# Designing an antibody against a Thiothrix YD repeat protein

The target is a YD repeat-containing protein from Thiothrix, possibly just one domain of it. Its site is a face of short strands and their connecting loops, offering tyrosines, small polar side chains and a few positive charges.

Target sequence: MAISKAVQRGTLIYIYDQNGEAVTSISAPSRLPTDGLKAYNAQSISVQKGALLYNYDKQGRQTGITPMGQQH

The binder is an antibody Fv with a heavy chain (HC) and a light chain (LC).

Starting design: VH: QVQLVQSGAEVKKPGASVKVSCKASGYTSPADSNNWVRQAPGQGLEWMGWIIPHNGDTNYAQKVQGRVTMTADTSTSTAYMDLRSLRSDDTAVYYCARLVVLPYDNPTIMIDVWGQGTTVTVSS VL: DIVMTQTPLSLSVTPGQPASISCKSSQSLVDVNGFDLLYWYLQKPGQPPQLLIYEASNRASGVPDRFSGSGSGTDFTLKISRVEAEDVGIYYCMQMVDLPYTFGQGTKVEIK

A model of the two together, with the target as the first chain:
């Protein structure tokens, strides 16, 4: 399974597979205007929460945290 | 076609705990969240929090933060809400409710299915 | 917390007449995608809430077309074009744009 799309609706980010099925969701409470979904690829999702970028795998499990501006 | 069936009514004393179950009959999407909403007698609706059963992620309303734990057992399609240190103002009907997202081409969200409610009475 | 204010709190309606319920929020309910995350529920006596309107103006499956929702941003309205006996209960608006999710205080609709 690979991430085909990630979309934020309100306080949740939904992750879709290649068949168009929503396979998990990630909590994304919006405390700042800059918070929320920032990027994704076939294996990972990045979510900004304040000055930090939270990374998640395709099952919606957190894999790491990086400061904003150090993502390569 | 999806139903949420909750555990039966409970009577508790102040200081005790209560654990309410919510079983989904019929399968739900792994992306769904299970929400808990309570209603005191003659009062409105109050959201308490959610759990995303697929990954265990939770969010609690600040008013109950520290007193509530929401859990889920995906093998039995059952979510649980455990409320501790009960007070008389916790007397309410407790509902579980499903938050769903519609398919990719129309990713609409809604809380569409509610359990029948579980009456919890906290009396001295 | 986003405060949801409903008016009126109580409504007594002659069968077949229209009814209108207002819901105002303390903050915009528009999400990052431009959708109003405002929902209407009916709670009939002795029953759990049932969804009527999702995302401000869309009727849920099985809801009669006499129910309609309108509004945007902070001001929303639920209209019932011809009230029937089965429409009796308490109507709630709810927002899902920010946590905690919050409800209006409810509008009790009765038949006179």
């Amino acid at each position: 399974m690979a991430i085909s799309k990630a979309v934020q609706r309100g306080t949740l980010i939904y992750i879709y597979d290649q068949n168009g099925e929503a396979v998990t969701s990630i909590s994304a409470p919006s405390r700042l205007p800059t918070d929320g979904l920032k990027a994704y690829n076939a294996q990972s999702i990045s979510v900004q929460k304040g000055a930090l970028l939270y990374n998640y795998d395709k099952q919606g499990r957190q894999t790491g945290i990086t400061p904003m501006g150090q993502q390569h | 076609q999806v139903q949420l069936v909750q555990s039966g009514a409970e009577v508790k004393k102040p200081g005790a705990s209560v654990k309410v179950s919510c079983k989904a009959s019929g399968y739900t999407s792994p992306a769904d969240s299970n929400n808990w909403v309570r209603q005191a007698p003659g009062q409105g609706l109050e959201w308490m929090g959610w759990i995303i059963p697929h990954n265990g992620d939770t969010n609690y309303a600040q008013k109950v933060q520290g007193r509530v734990t929401m859990t889920a057992d995906t093998s039995t399609s059952t979510a649980y809400m455990d409320l501790r240190s009960l007070r008389s103002d916790d007397t309410a009907v407790y509902y579980c409710a499903r938050l769903v997202v519609l398919p990719y081409d129309n990713p609409t969200i809604m809380i569409d299915v509610w359990g029948q409610g579980t009456t919890v009475t906290v009396s001295s | 917390d986003i405060v949801m204010t409903q008016t009126p709190l109580s409504l007594s309606v002659t069968p077949g007449q229209p009814a209108s319920i207002s819901c105002k929020s303390s903050q915009s309910l528009v999400d990052v995608n431009g959708f109003d995350l405002l929902y209407w529920y009916l709670q009939k006596p002795g029953q759990p809430p049932q969804l009527l309107i999702y995302e401000a103006s869309n009727r849920a499956s099985g809801v009669p077309d006499r129910f309609s929702g309108s509004g945007s941003g902070t001001d929303f309205t639920l209209k019932i074009s011809r009230v029937e006996a089965e429409d009796v209960g308490i109507y709630y608006c709810m927002q899902m744009v920010d946590l905690p999710y919050t409800f209006g205080q409810g509008t009790k609709v009765e038949i006179k």

Numbering runs sequentially along each chain, with no antibody scheme. Binder residues are marked HC or LC, and unmarked residues are the target's. All structures and binding outcomes here are computed, not measured. Each variant is built on and compared with the best design so far, called the reference.

## The heavy-chain loops and the strand face

What does changing HC alanine 31 to methionine and HC serine 33 to glutamate do to affinity?

Prediction: It reduces it sharply. In the reference, HC Ala31 nestles against Tyr14, Ala22 and Thr24, its backbone hydrogen-bonded to Ser25, while HC Ser33 grazes Leu12. The variant has no reliable modelled arrangement. Longer side chains may crowd this patch, and a charge may sit poorly beside leucine.

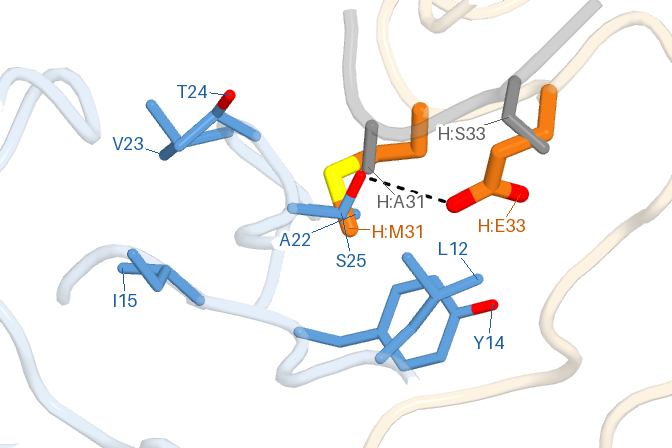
HC alanine 31 to methionine and serine 33 to glutamate near Leu12, Tyr14 and Thr24, with old side chains gray, new ones orange and target residues blue. Each close-up shows one of several predicted models, with close polar atoms joined by dashes; only those that persist from model to model count as bonds in the text.

With HC leucine 99 to serine, tyrosine 104 to tryptophan and proline 107 to asparagine, is the variant a stronger or weaker binder?

Prediction: Neither; it binds equivalently. HC Ser99 gives up the packing on Leu12, and HC Trp104 that on Lys5 and Tyr16. HC Asn107 keeps the backbone hydrogen bond to Arg9 and adds a side-chain bond, while HC Asn106 takes up contact with Tyr16. Gains and losses may cancel.

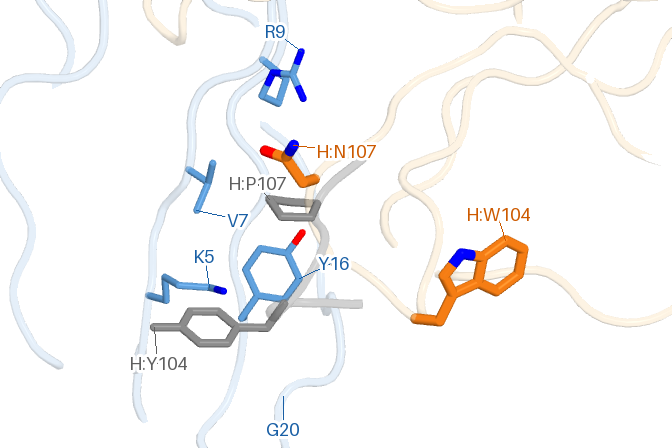
HC proline 107 to asparagine and tyrosine 104 to tryptophan, with Lys5, Arg9 and Tyr16.

Is a variant with HC isoleucine 52 to glutamine and leucine 102 to glutamine the better binder?

Prediction: No, it is comparable. HC Gln52 replaces packing on Ser25 with a hydrogen bond, but HC Trp50 loses Thr11 and HC Asn59 loses Ser27. HC Gln102 still bonds to Tyr16 through its backbone, which needs no particular side chain.

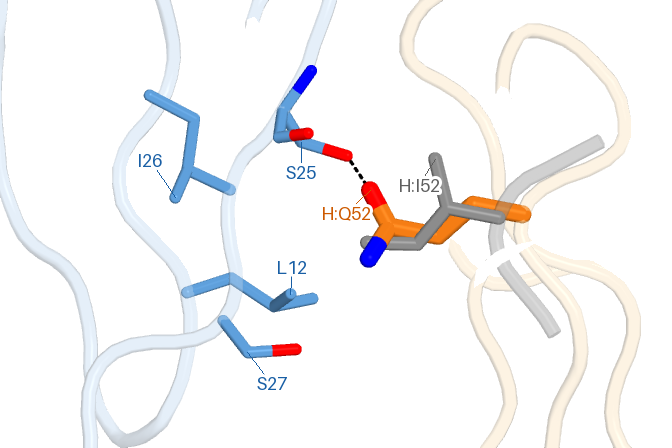
HC isoleucine 52 to glutamine beside Ser25 and Ser27.

How does affinity respond to HC leucine 99 to valine with LC valine 97 to leucine?

Prediction: It stays about level. The shorter HC Val99 only brushes Leu12 and Tyr14, suggesting that leucine's packing on Leu12 is dispensable. LC residue 97 remains at the fringe of Gly10 and Thr11.

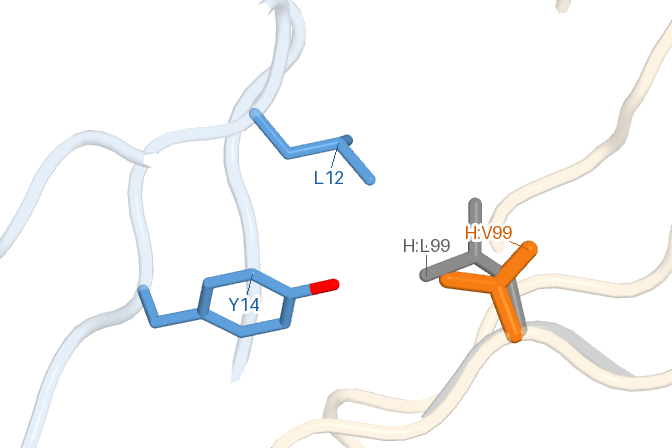
HC leucine 99 to valine near Leu12 and Tyr14.

## The centre of the site and its flanks

Do HC serine 29 to glycine, HC leucine 99 to phenylalanine and LC aspartate 98 to arginine strengthen or weaken binding?

Prediction: They weaken it. Glycine lacks the hydroxyl with which HC Ser29 bonds to the Ala22 backbone, phenylalanine adds bulk beside Leu12, and arginine reverses a charge near Thr11 and Ser30. The variant's placement is uncertain, and any of these edits could be responsible.

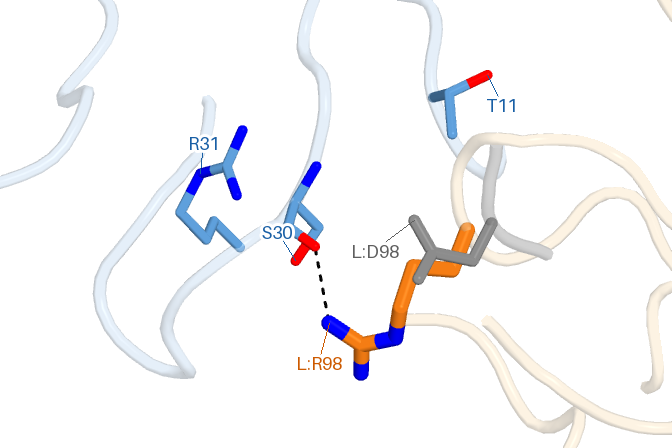
LC aspartate 98 to arginine near Thr11, Ser30 and Arg31.

Does combining HC alanine 31 to histidine with HC asparagine 55 to leucine give a better binder?

Prediction: No, a worse one, with no dependable model of the complex. Histidine puts a ring into the alanine's snug position. Leucine cannot reproduce the hydrogen bonds from the HC Asn55 amide to Thr24 and the Ser25 backbone.

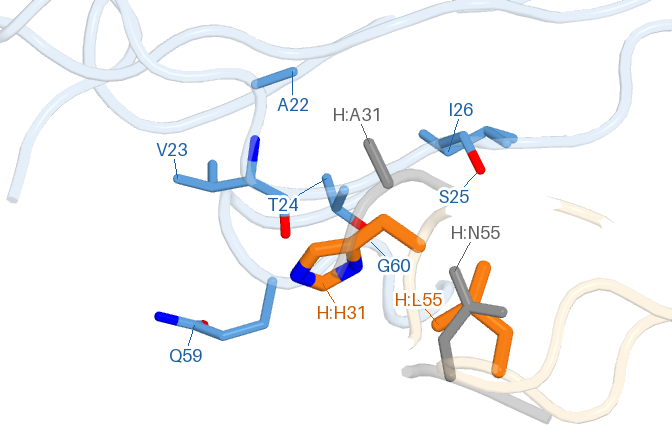
HC alanine 31 to histidine and asparagine 55 to leucine around Ala22, Thr24 and Ser25.

What happens to affinity when HC asparagine 55 to leucine is paired with LC aspartate 31 to tyrosine?

Prediction: It falls. HC Leu55 rests on Gly60 instead of bonding to Thr24 and Ser25. LC Tyr31 bonds to Gln8 and lies against Gln8 and Gly10, but forfeits the salt bridge to Arg9. The new contacts apparently cannot repay the lost polar pairings.

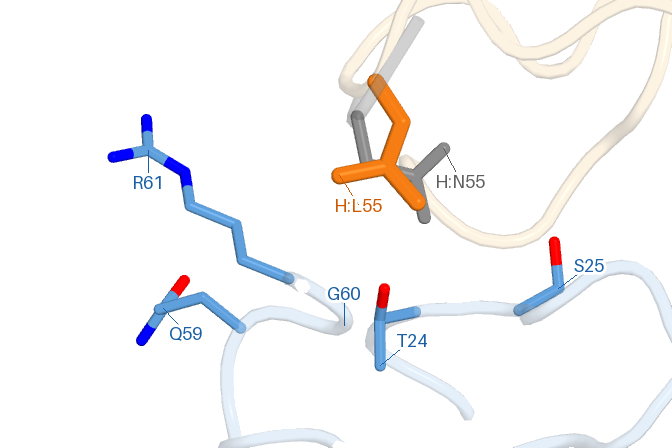
HC asparagine 55 to leucine among Thr24, Ser25 and Gly60.

Which describes the variant with HC serine 33 to threonine and leucine 99 to glutamine: stronger or weaker?

Prediction: Stronger, and it becomes the reference. HC Gln99 trades packing on Leu12 for a hydrogen bond to Tyr14, plausibly because its amide can reach the tyrosine's hydroxyl. HC Thr33 lightly touches Ser25 as well as Leu12. Nearby, HC Ile52 gains Ile26 and HC Ala31 loses Tyr14. Either edit may contribute.

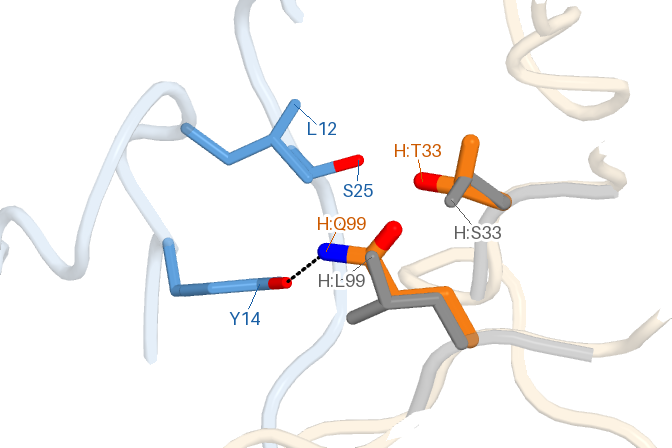
HC leucine 99 to glutamine and serine 33 to threonine, with Leu12, Tyr14 and Ser25.

Is binding better with HC valine 101 to leucine, LC aspartate 31 to tyrosine and LC aspartate 98 to alanine?

Prediction: No, far worse, and the complex cannot be modelled with confidence. HC Val101 sits against Tyr14 and Tyr16, where leucine may be too long. LC Tyr31 again removes a partner for the charge of Arg9, while LC Asp98 has little contact to lose.

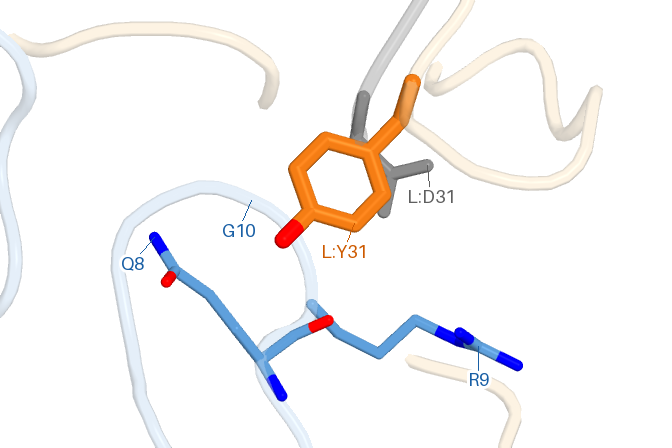
LC aspartate 31 to tyrosine beside Gln8, Arg9 and Gly10.

## The CDR-H3 tip and neighbouring loops

What do HC proline 103 to glycine and aspartate 105 to arginine do to affinity?

Prediction: They raise it, and both are carried forward. Where proline only skims the target, HC Gly103 makes a backbone hydrogen bond to Tyr16, replacing that of HC Leu102. HC Asp105 has no stable contact, whereas HC Arg105 bonds to Lys5 through its backbone. HC Tyr104 also shifts its backbone bond from Gly20 to Lys5. This suggests a loop resettling, perhaps freed by the glycine.

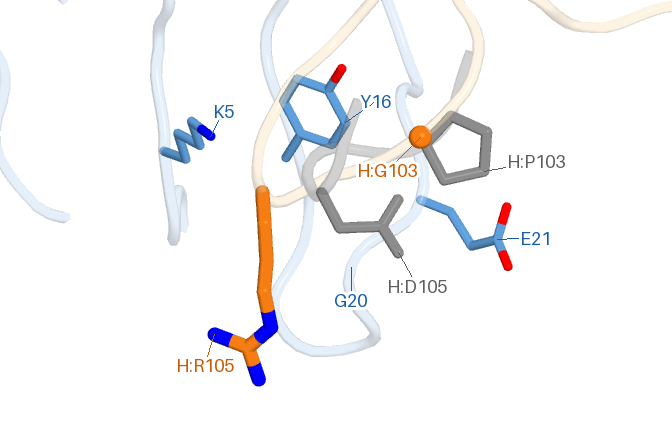
HC proline 103 to glycine and aspartate 105 to arginine near Lys5, Tyr16 and Gly20.

With HC tyrosine 104 to isoleucine and LC aspartate 31 to asparagine, is the binder stronger or weaker?

Prediction: Weaker. HC Ile104 retains the contacts with Lys5, Tyr16 and Gly20 but has no hydroxyl to bond to Ser4. LC Asp31 only grazes Arg9 in this reference, as does the asparagine, though its charge may still matter at a distance.

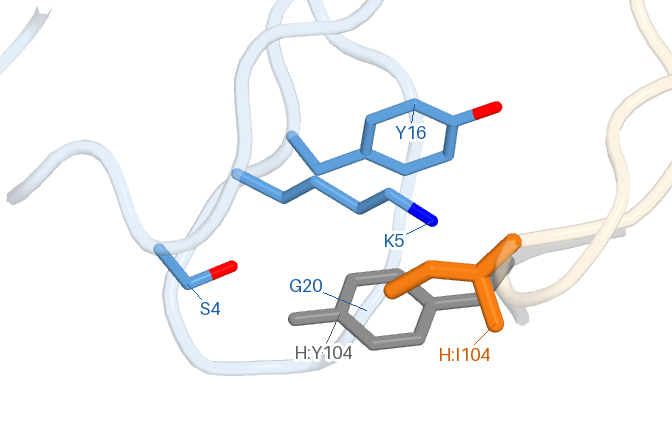
HC tyrosine 104 to isoleucine, with Ser4, Lys5, Tyr16 and Gly20.

Do HC alanine 31 to tyrosine and threonine 33 to serine make a better binder?

Prediction: No, a worse one. HC Tyr31 keeps the alanine's contacts and adds Val23, but HC Ser29 loses its bond to Ala22 and HC His54 leaves Thr24, as though the ring displaces its neighbours. Restoring HC Ser33 also drops a faint contact with Ser25.

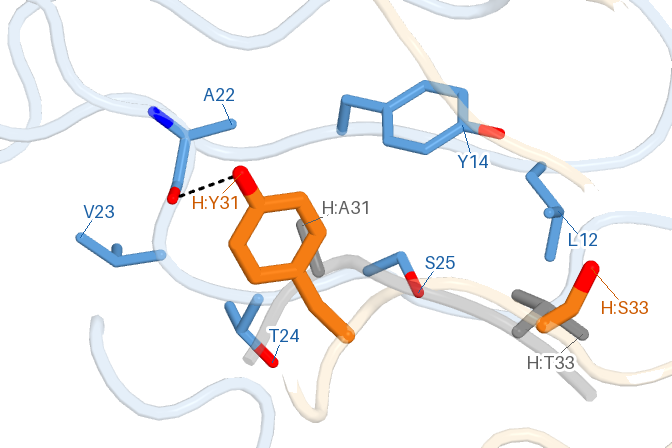
HC alanine 31 to tyrosine and threonine 33 to serine, with Leu12 and Ala22 through Ser25.

How is affinity affected by HC glycine 103 to valine, LC methionine 96 to histidine and LC aspartate 98 to histidine?

Prediction: It drops steeply. HC Val103 loses the backbone bond to Tyr16, and its branched side chain may restrict the loop. The LC histidines remain on the margin near Thr11, like the residues they replace. These contacts do not explain the size of the loss.

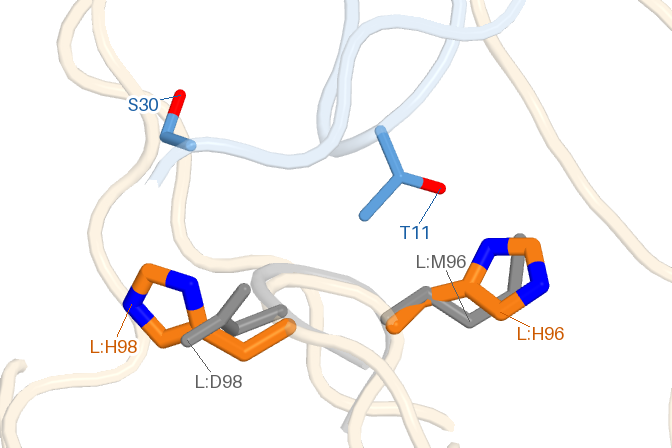
LC aspartate 98 to histidine and methionine 96 to histidine near Thr11 and Ser30.

## Around the target's Arg9

Is the variant with HC isoleucine 109 to glutamate and LC aspartate 98 to threonine stronger or weaker?

Prediction: Neither; it is about equal. HC Glu109 preserves the packing on Arg9 and Tyr14 and adds a hydrogen bond to Tyr14, a gain possibly offset by the cost of partly burying a charge. LC Thr98 stays peripheral.

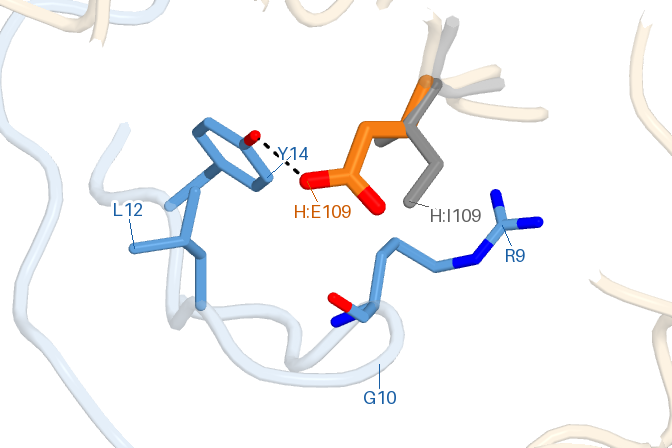
HC isoleucine 109 to glutamate beside Arg9 and Tyr14.

Do LC phenylalanine 35 to aspartate and aspartate 98 to glutamate improve binding?

Prediction: No, it is comparable. LC Asp35 still lies against Arg9 and adds a salt bridge, while LC Glu98 hardly reaches the target. An aromatic face and a carboxylate can each suit arginine, so the exchange may be even.

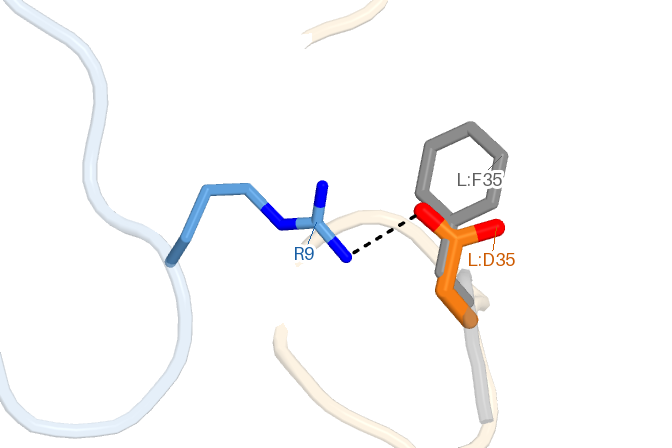
LC phenylalanine 35 to aspartate next to Arg9.

What does HC proline 107 to leucine, together with LC leucine 99 to histidine, do to affinity?

Prediction: It lowers it. HC Leu107 keeps its hold on Val7 and Arg9 and adds Tyr16, and LC His99 adds a hydrogen bond to Thr11. However, HC Trp50 loses Thr11, HC His54 loses Thr24 and HC Asn59 loses Ser27. The local gains seem to come at the expense of CDR-H2.

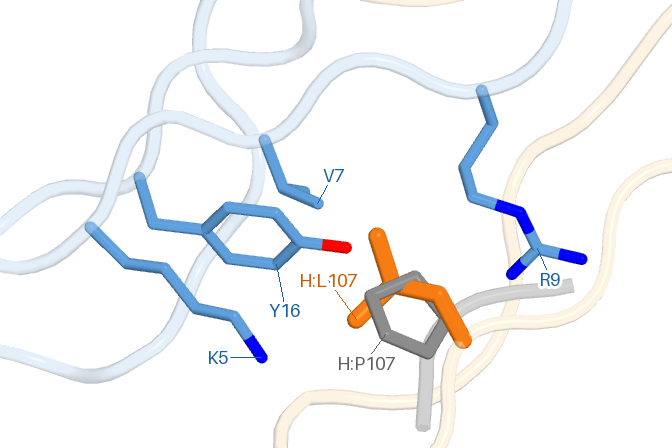
HC proline 107 to leucine near Val7, Arg9 and Tyr16.

Do HC isoleucine 109 to threonine, LC asparagine 33 to glutamine and LC aspartate 98 to glutamate give a stronger or weaker binder?

Prediction: A stronger one, which becomes the reference. HC Thr109 keeps the packing on Arg9 and Tyr14 and bonds to Tyr14 without adding charge. The longer LC Gln33 turns glancing contacts into packing on Val7 and Arg9 and a bond to the Gln8 backbone. LC Asp31 gains a bond to the Gly10 backbone, while LC Glu98 remains marginal. The edits' separate shares are unknown.

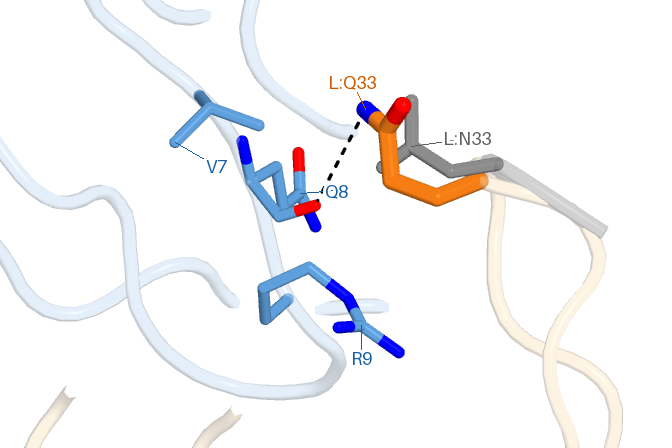
LC asparagine 33 to glutamine, with Val7, Gln8 and Arg9.

Is the binder better with HC glycine 103 to aspartate and threonine 108 to isoleucine?

Prediction: No, about the same. HC Asp103 loses the backbone bond to Tyr16, and HC Ile108 skims Arg9 much as threonine does. New bonds from HC His54 and HC Asn55 to Thr24 may compensate. The Tyr16 bond therefore appears not to be essential.

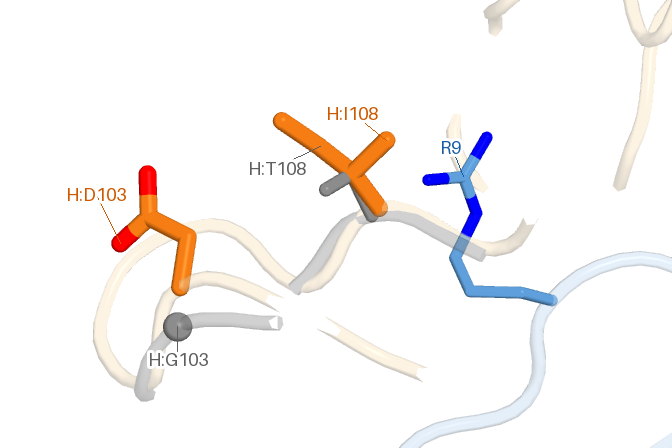
HC glycine 103 to aspartate and threonine 108 to isoleucine, with Arg9.

## What this target wants from a binder

The best design carries HC Thr33, Gln99, Gly103, Arg105 and Thr109, with LC Gln33 and Glu98. It has a confidently modelled interface and is predicted to bind far better than the start.

Final design: VH: QVQLVQSGAEVKKPGASVKVSCKASGYTSPADTNNWVRQAPGQGLEWMGWIIPHNGDTNYAQKVQGRVTMTADTSTSTAYMDLRSLRSDDTAVYYCARQVVLGYRNPTTMIDVWGQGTTVTVSS VL: DIVMTQTPLSLSVTPGQPASISCKSSQSLVDVQGFDLLYWYLQKPGQPPQLLIYEASNRASGVPDRFSGSGSGTDFTLKISRVEAEDVGIYYCMQMVELPYTFGQGTKVEIK

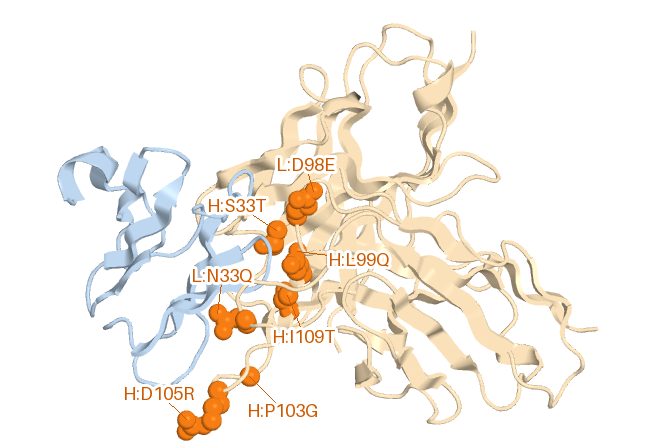
The whole final complex, with the target pale blue, the binder pale orange and side chains that differ from the start as orange spheres.

The predictions favor surrounding Arg9 with acidic partners, LC Asp31 and Glu55, and with packing from LC Gln33 and an aromatic or acidic LC residue 35. Around Leu12 and Tyr14 they favor neutral polar side chains, HC Gln99 and Thr109, beside a compact HC Val101. At the CDR-H3 tip, they favor HC Gly103 and Arg105 making backbone bonds, HC Tyr104 offering its hydroxyl to Ser4, and HC Pro107 against Val7. From Ala22 to Ser27, they favor a small HC Ala31 and the hydrogen-bonding HC Ser29, Asn55 and Asn59, with HC Trp50 and LC Tyr101 covering Thr11.

Because edits come in groups, these assignments are inferences. On that basis, the predictions favor avoiding bulk at HC 31, leucine at HC 55, loss of the LC 31 charge, and new contacts that cost established ones.